Side-chain swaps in a nanobody against an archaeal HicB-like antitoxin

The target is an archaeal protein containing a HicB-like antitoxin domain.

Target sequence: MELQLTAVLRKEDVGGYSSVCPELEVASQGETVDEAIENLKEATELYLEGAKELGVLNEKLSEAGIEIKEGCVRKSPVLTTPIHAVMPA

Starting nanobody, numbered sequentially along the chain: QVQLQESGGGLVQAGGSLRLSCAASGSSLSNYGVDWDRQAPGKQRELVATIAIGDATLYADSVKGRFTISRDNAKNTVYLQMNSLKPEDTAVYYCNAKLKRPSTGRQDYWGQGTQVTVSS

Predicted starting complex, target first:
């Protein structure tokens, strides 16, 4: 079963990229965008494995707003949209 | 590769507190998920708490509200604050740094452990 989650990336001043999964608050990094995404996926999978081992997987998914319906696909509660803000004079 | 050394264990009376430290060398712990596991005599090792690379935390139900895992990247150290200790918390406590990569899968690095004994 796959879980569709969000990756949010930031280019870092010191080089490379940071990445975060806002639903689970797991983070990672990489030298490239693709690397930061892949590392985040792996860190997230380790997190989910730990949650399962501790018997809290369903609890953590529920706290993240991730619904479990009929043992299948779940929707992330995270929405992204651009905003426009006026710079100060 | 990362090398881990636990410290802070000892003998404490029930209701007391201890703070365990897991100090790392050879690599930065900021790149790893870190677990605290424990093993009591004659029992299987059990996961107690984990802190993800992004500092998300998970706890076993038996320690929720009593134990707190934390990370100090500047000191390259992970801590387990143990409050309201019970005799059933008596065990050797191990830290484990973990990493998952597509080419190598999951890799685990273990410390040698520190003994915690809780007397009534």

All structures and binding effects described here are computed predictions, not laboratory measurements.

Mutant 1. The binder's Leu58, in CDR2, rests against target Tyr47, Ala51, Leu54 and Lys60. What does p.Leu58Phe do?

Prediction: A large loss of binding. The mutant cannot be placed reliably on the target, so its contacts are unknown. The ring may be too bulky for this patch. The starting design remains the reference, the best design so far, on which the next mutant is built.

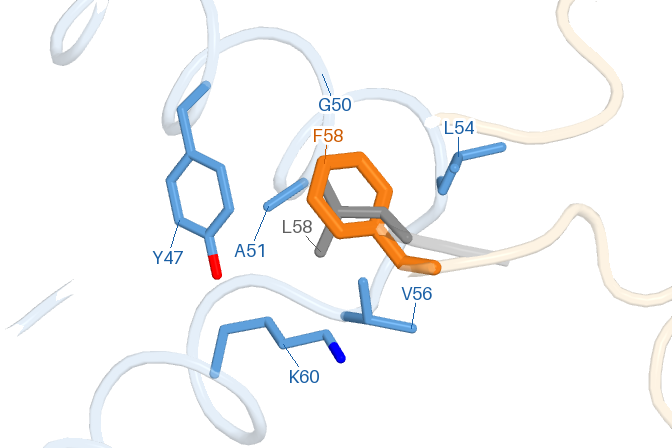
The swap p.Leu58Phe, old side chain gray and new one orange, with target residues including Tyr47, Ala51, Leu54 and Lys60 in blue. Dashes in these pictures mark polar contacts in a single prediction; the description keeps to bonds found in a majority of the models.

Mutant 2. Ile53, in the binder's CDR2, touches Ala43 on a target helix. How does p.Ile53Pro fare?

Prediction: The swap is predicted to boost binding and joins the reference. Pro53 keeps the Ala43 contact and adds target Leu46. Elsewhere, binder Lys100 settles against target Glu45, while binder Pro102 eases off target Glu42. A compact, rigid ring plausibly steadies the loop in a tight space.

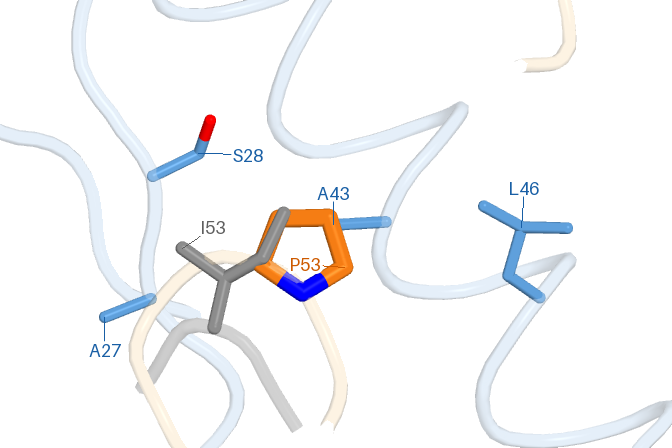
The swap p.Ile53Pro with target Ala27, Ser28, Ala43 and Leu46.

Mutant 3. The binder's Asn31, in CDR1, hydrogen-bonds to Gln29 on a target strand. What follows from p.Asn31Glu?

Prediction: A gain in binding, and Glu31 is carried forward. It lies against Gln29 without the hydrogen bond. Binder Pro53 now forms a backbone hydrogen bond with target Ala27, and binder Ala52 and Ala56 meet target Val26 and Glu25, respectively. This closer fit along the strand may outweigh the lost salt bridge between binder Lys100 and target Glu49.

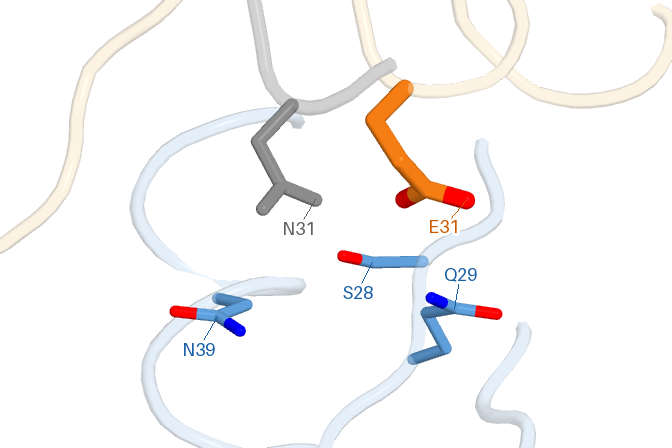
The swap p.Asn31Glu with target Ser28, Gln29 and Asn39.

Mutant 4. Binder Ala56, in CDR2, touches target Glu25 and Tyr47 and makes a backbone hydrogen bond with Glu25. Binder Pro102, in CDR3, meets target Glu38 and Glu42. What happens with p.Ala56Pro and p.Pro102Ala together?

Prediction: The pair is predicted to boost binding, and both swaps enter the reference. Pro56, which has no amide hydrogen, gives up the backbone bond but fits against target Glu25, Val26 and Tyr47. Ala102 only grazes the two glutamates, and binder Ala52 shifts from target Val26 to Tyr47. A stiffer CDR2 or a freer CDR3 could be responsible, but neither swap can be credited alone.

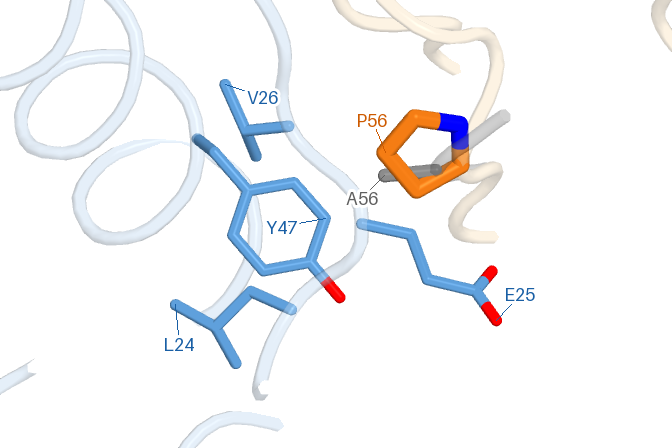
The swap p.Ala56Pro with target Leu24, Glu25, Val26 and Tyr47.

Mutant 5. Binder Tyr59, in CDR2, just brushes target Leu54 and Val56. Does p.Tyr59Phe change binding?

Prediction: Binding is about the same, and the reference stays. Phe59 makes the same faint contacts, suggesting that the hydroxyl contributes little.

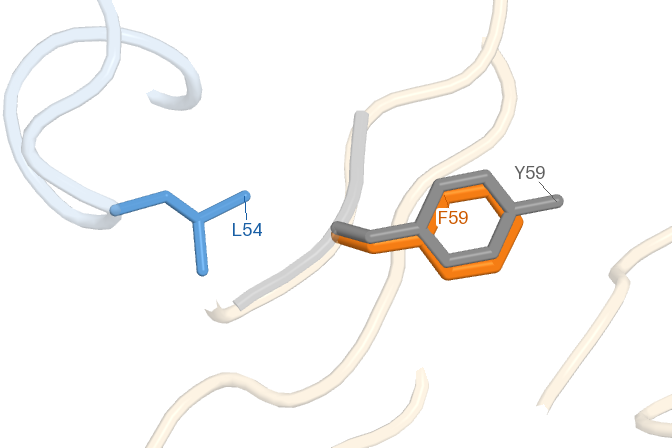
The swap p.Tyr59Phe with target Leu54.

Mutant 6. Gln107, in the binder's CDR3, has no lasting contact with the target. What comes of p.Gln107Leu?

Prediction: No appreciable change, so the swap is dropped. Leucine does not engage the target either, probably because it is out of reach. Binder Glu31 gains a hydrogen bond to target Ser28, while binder Arg106 slips off target Leu46.

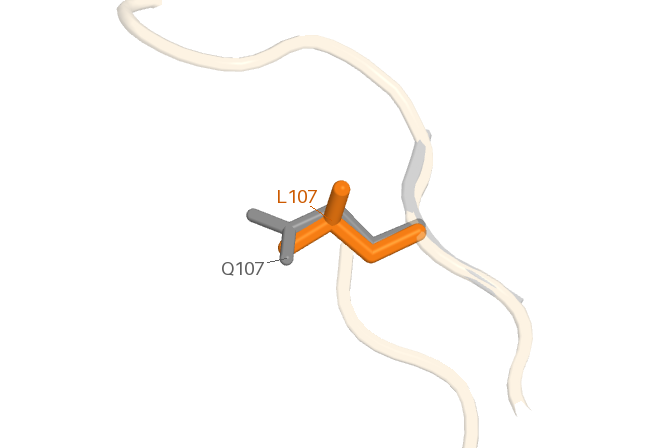
The swap p.Gln107Leu, with no target residue near enough to draw.

Mutant 7. Binder Glu31 leans on target Gln29, and binder Pro53 pairs its backbone with target Ala27. How do p.Glu31Asn and p.Pro53Trp fare together?

Prediction: They are predicted to diminish binding sharply, and neither is kept. No dependable arrangement of the complex emerges. Undoing an earlier gain and adding a large ring could both hurt, but this mutant cannot separate the two.

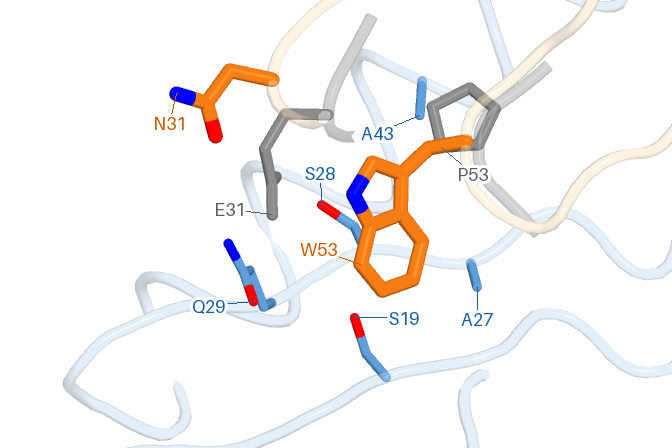
The swaps p.Pro53Trp and p.Glu31Asn with target Ser19, Ala27, Ser28, Gln29 and Ala43.

Mutant 8. What does p.Pro53Trp do alone, at the binder position that bonds to the backbone of target Ala27?

Prediction: A large loss, leaving the reference unchanged. Trp53 retains the backbone bond and spreads over target Ala27, Ser28 and Gln29. However, binder Glu31 loses Gln29, and binder Asp37 comes near the like-charged target Glu53. The bulky ring probably shifts how the nanobody sits, and it does its harm even without the swap at position 31.

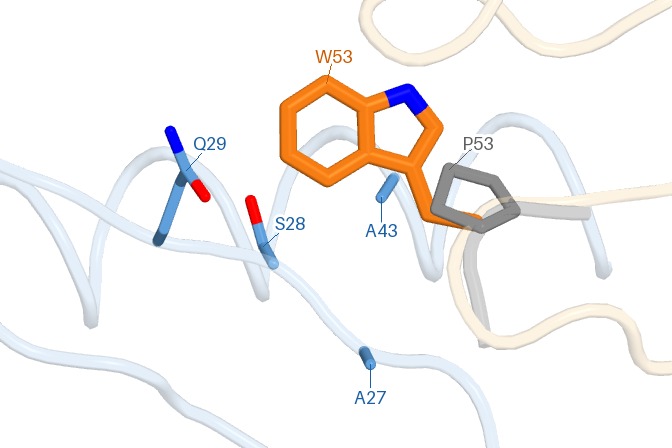
The swap p.Pro53Trp with target Ala27, Ser28, Gln29 and Ala43.

Mutant 9. Binder Ala102 scarcely reaches target Glu38 and Glu42. What is the effect of p.Ala102Leu?

Prediction: Binding holds level, and the reference keeps alanine. Leu102 does rest on target Glu38, but a hydrophobic side chain presumably gains little beside a charged one.

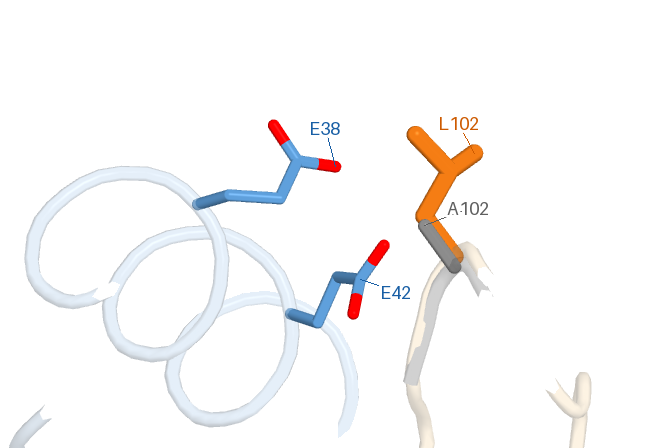
The swap p.Ala102Leu with target Glu38 and Glu42.

Mutant 10. Arg106, in the binder's CDR3, lies on target Leu46 and forms a salt bridge with Glu49. How does p.Arg106Lys compare?

Prediction: Essentially no change, so Arg106 stays. Lysine preserves both interactions, and binder Leu58 picks up target Gly50. A positive charge on a long stem appears to serve in either form.

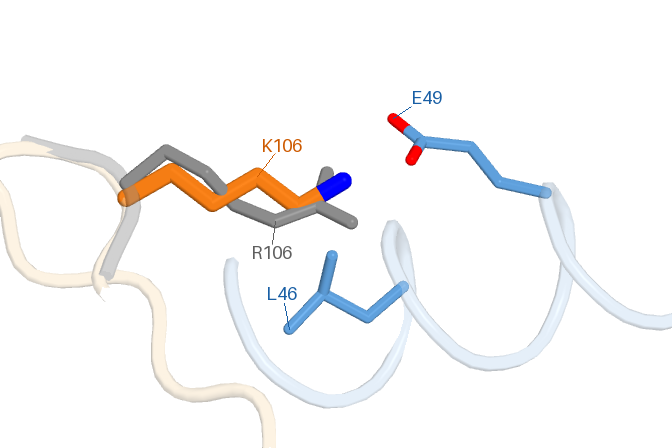
The swap p.Arg106Lys with target Leu46 and Glu49.

Mutant 11. Binder Pro53 holds target Ala27 through its backbone. What happens with p.Pro53Arg?

Prediction: Arginine is predicted to diminish binding and is not kept. It retains the backbone bond, hydrogen-bonds to target Ser28 and touches Ala43, while binder Lys100 regains its salt bridge to target Glu49. Yet, as with tryptophan, binder Glu31 leaves target Gln29 and binder Asp37 nears target Glu53. A long side chain here seems to disturb the wider fit despite its new contacts.

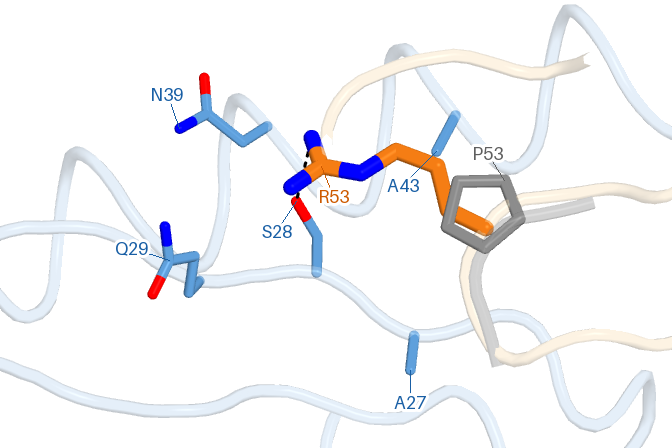
The swap p.Pro53Arg with target Ala27, Ser28, Gln29, Asn39 and Ala43.

Mutant 12. Binder Glu31 touches target Gln29, and binder Leu58 sits against target Tyr47, Ala51 and Lys60. What do p.Glu31Tyr and p.Leu58Ile do together?

Prediction: A loss of binding, so the reference stands. Tyr31 adds a hydrogen bond to Gln29, and Ile58 keeps leucine's partners while also reaching target Leu54. These contacts do not explain the loss, and neither swap can be singled out.

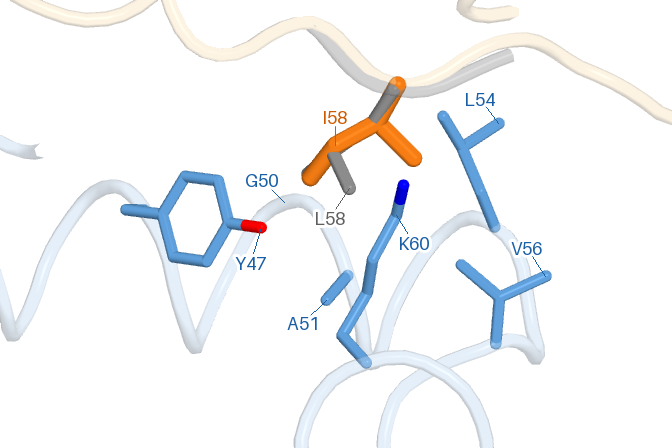
The swap p.Leu58Ile with target residues including Tyr47, Ala51, Leu54 and Lys60.

Mutant 13. Thr57, in the binder's CDR2, makes glancing contact with target Lys60. Does p.Thr57Gln alter binding?

Prediction: Binding is much as before, and threonine stays. Gln57 also only skims Lys60, so its extra length apparently finds no useful partner.

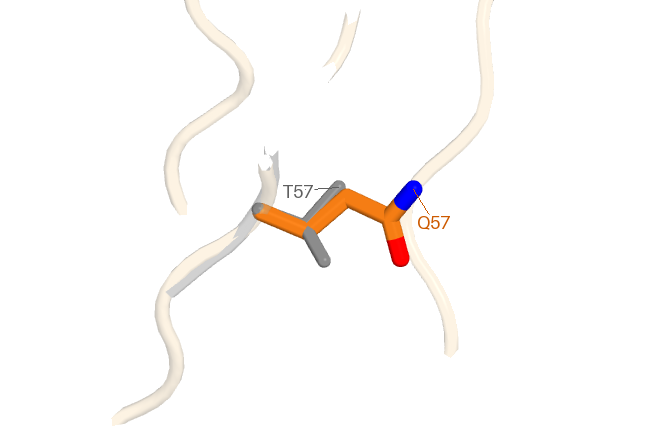
The swap p.Thr57Gln, with no target residue near enough to draw.

Mutant 14. In the binder's CDR2, Gly54 lightly touches target Glu25 and Ala27, and Tyr59 brushes target Leu54 and Val56. What results from p.Gly54Pro with p.Tyr59Phe?

Prediction: The pair brings a predicted loss and is set aside. Pro54 presses on target Ala27, Phe59 stays peripheral, and binder Ala102 meets target Glu38. Since p.Tyr59Phe alone is neutral, proline is the likelier cause. The loop may need a backbone shape that glycine allows and proline resists.

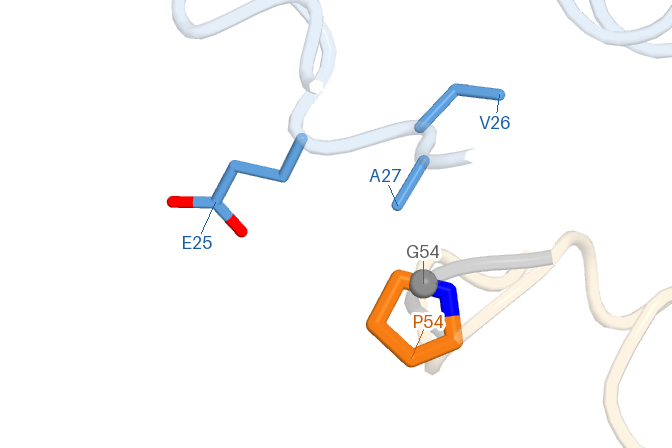
The swap p.Gly54Pro with target Glu25, Val26 and Ala27.

Mutant 15. Binder Leu58 nestles among target Tyr47, Ala51 and Lys60. How does p.Leu58Tyr fare?

Prediction: Tyrosine is predicted to diminish binding greatly, and leucine stays. Tyr58 hydrogen-bonds to the target backbone at Tyr47 and Ala51 and adds contact with Gly50, Leu54 and Val56. The backbone of binder Thr57 bonds to target Lys60, but binder Ala52 loses target Tyr47. The extra contacts may reflect crowding against the target's helices.

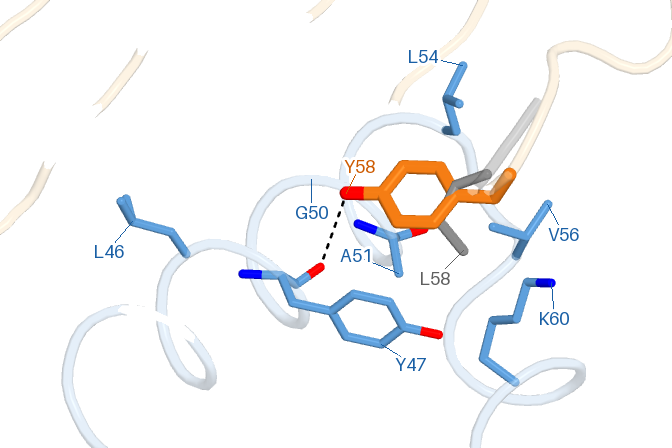
The swap p.Leu58Tyr with target residues including Tyr47, Gly50, Ala51 and Lys60.

Mutant 16. With binder Leu58 still against target Tyr47, Ala51 and Lys60, what does p.Leu58Phe do in the current reference?

Prediction: A large loss, as in the starting design, so the swap is dropped. Phe58 covers the same target residues as tyrosine, without the hydrogen bonds, and binder Arg106 loses target Leu46. Both rings fare badly, which points to aromatic bulk rather than the hydroxyl.

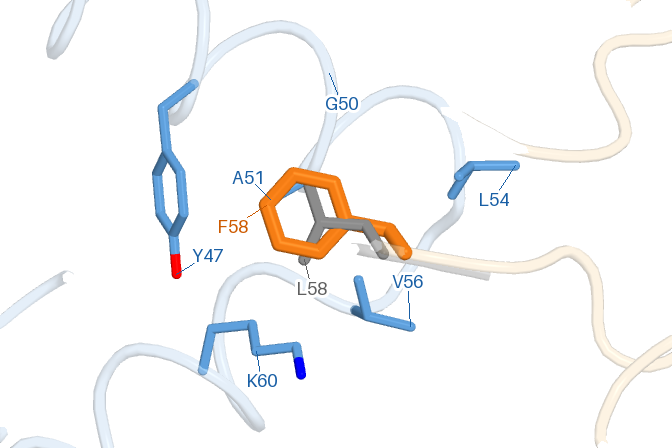
The swap p.Leu58Phe with target Tyr47, Gly50, Ala51, Leu54, Val56 and Lys60.

Mutant 17. Binder Glu31 touches target Gln29. Binder Lys100, in CDR3, lies along target Glu42 and Leu46 and forms a salt bridge with Glu45. What follows from p.Glu31Asn with p.Lys100Tyr?

Prediction: The predicted loss is large, and the reference holds. Asn31 still touches Gln29, but Tyr100 keeps only Glu42. Binder Ala52, Arg101 and Arg106 also lose packing against target Tyr47, Asn39 and Leu46, respectively. Removing a positive charge beside an acidic helix plausibly hurts, although the return to Asn31 may share the blame.

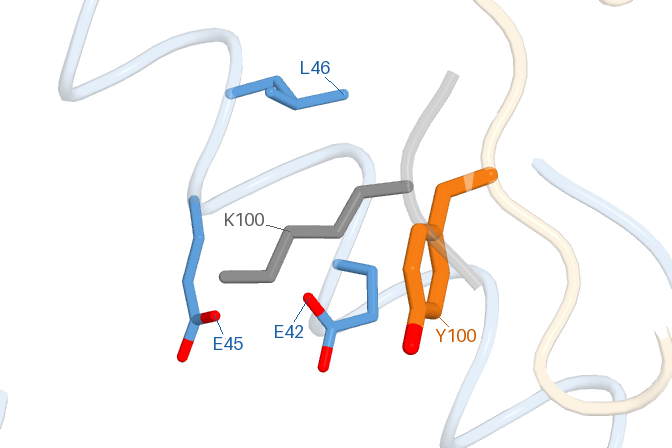
The swap p.Lys100Tyr with target Glu42, Glu45 and Leu46.

The best design overall is mutant 4, carrying p.Asn31Glu, p.Ile53Pro, p.Ala56Pro and p.Pro102Ala. It shows a large predicted gain over the start, with moderate confidence in the modelled interface.

Final sequence: QVQLQESGGGLVQAGGSLRLSCAASGSSLSEYGVDWDRQAPGKQRELVATIAPGDPTLYADSVKGRFTISRDNAKNTVYLQMNSLKPEDTAVYYCNAKLKRASTGRQDYWGQGTQVTVSS

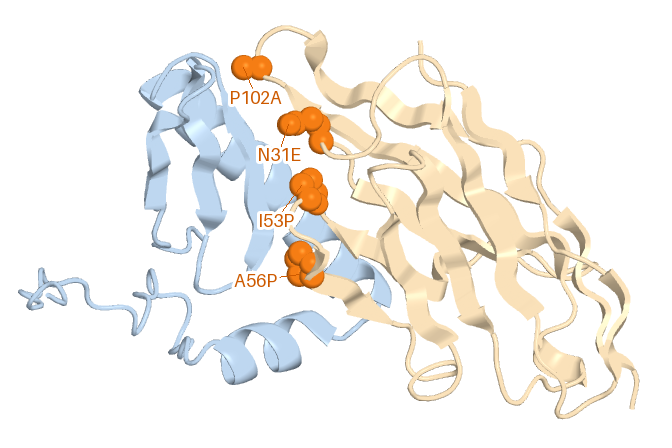
The final complex, target pale blue and binder pale orange, with side chains that differ from the start as orange spheres.

Against this target, the predictions favor a compact CDR2 fitted along the strand from Glu25 to Gln29 and against Tyr47. In the binder, that means proline at 53 and room for glycine at 54, supported by glutamate at 31 in CDR1. Pro56 and Ala102 are favored as a pair. Binder position 58 does best with leucine against target Tyr47, Ala51 and Lys60.

The predictions also favor keeping long, positive side chains opposite the acidic helix: binder Lys100 for target Glu45, and arginine or lysine at 106 for target Glu49. Binder Arg101 meets target Asn39, and the framework's Leu47 and Lys64 meet target Leu54 and Glu59, though no swap tests these three.

The swaps tried at binder positions 57, 59 and 107, and leucine at 102, offer no predicted gain. Avoid aromatic rings at 58, large side chains at 53 and probably proline at 54, where added contacts come with weaker predicted binding.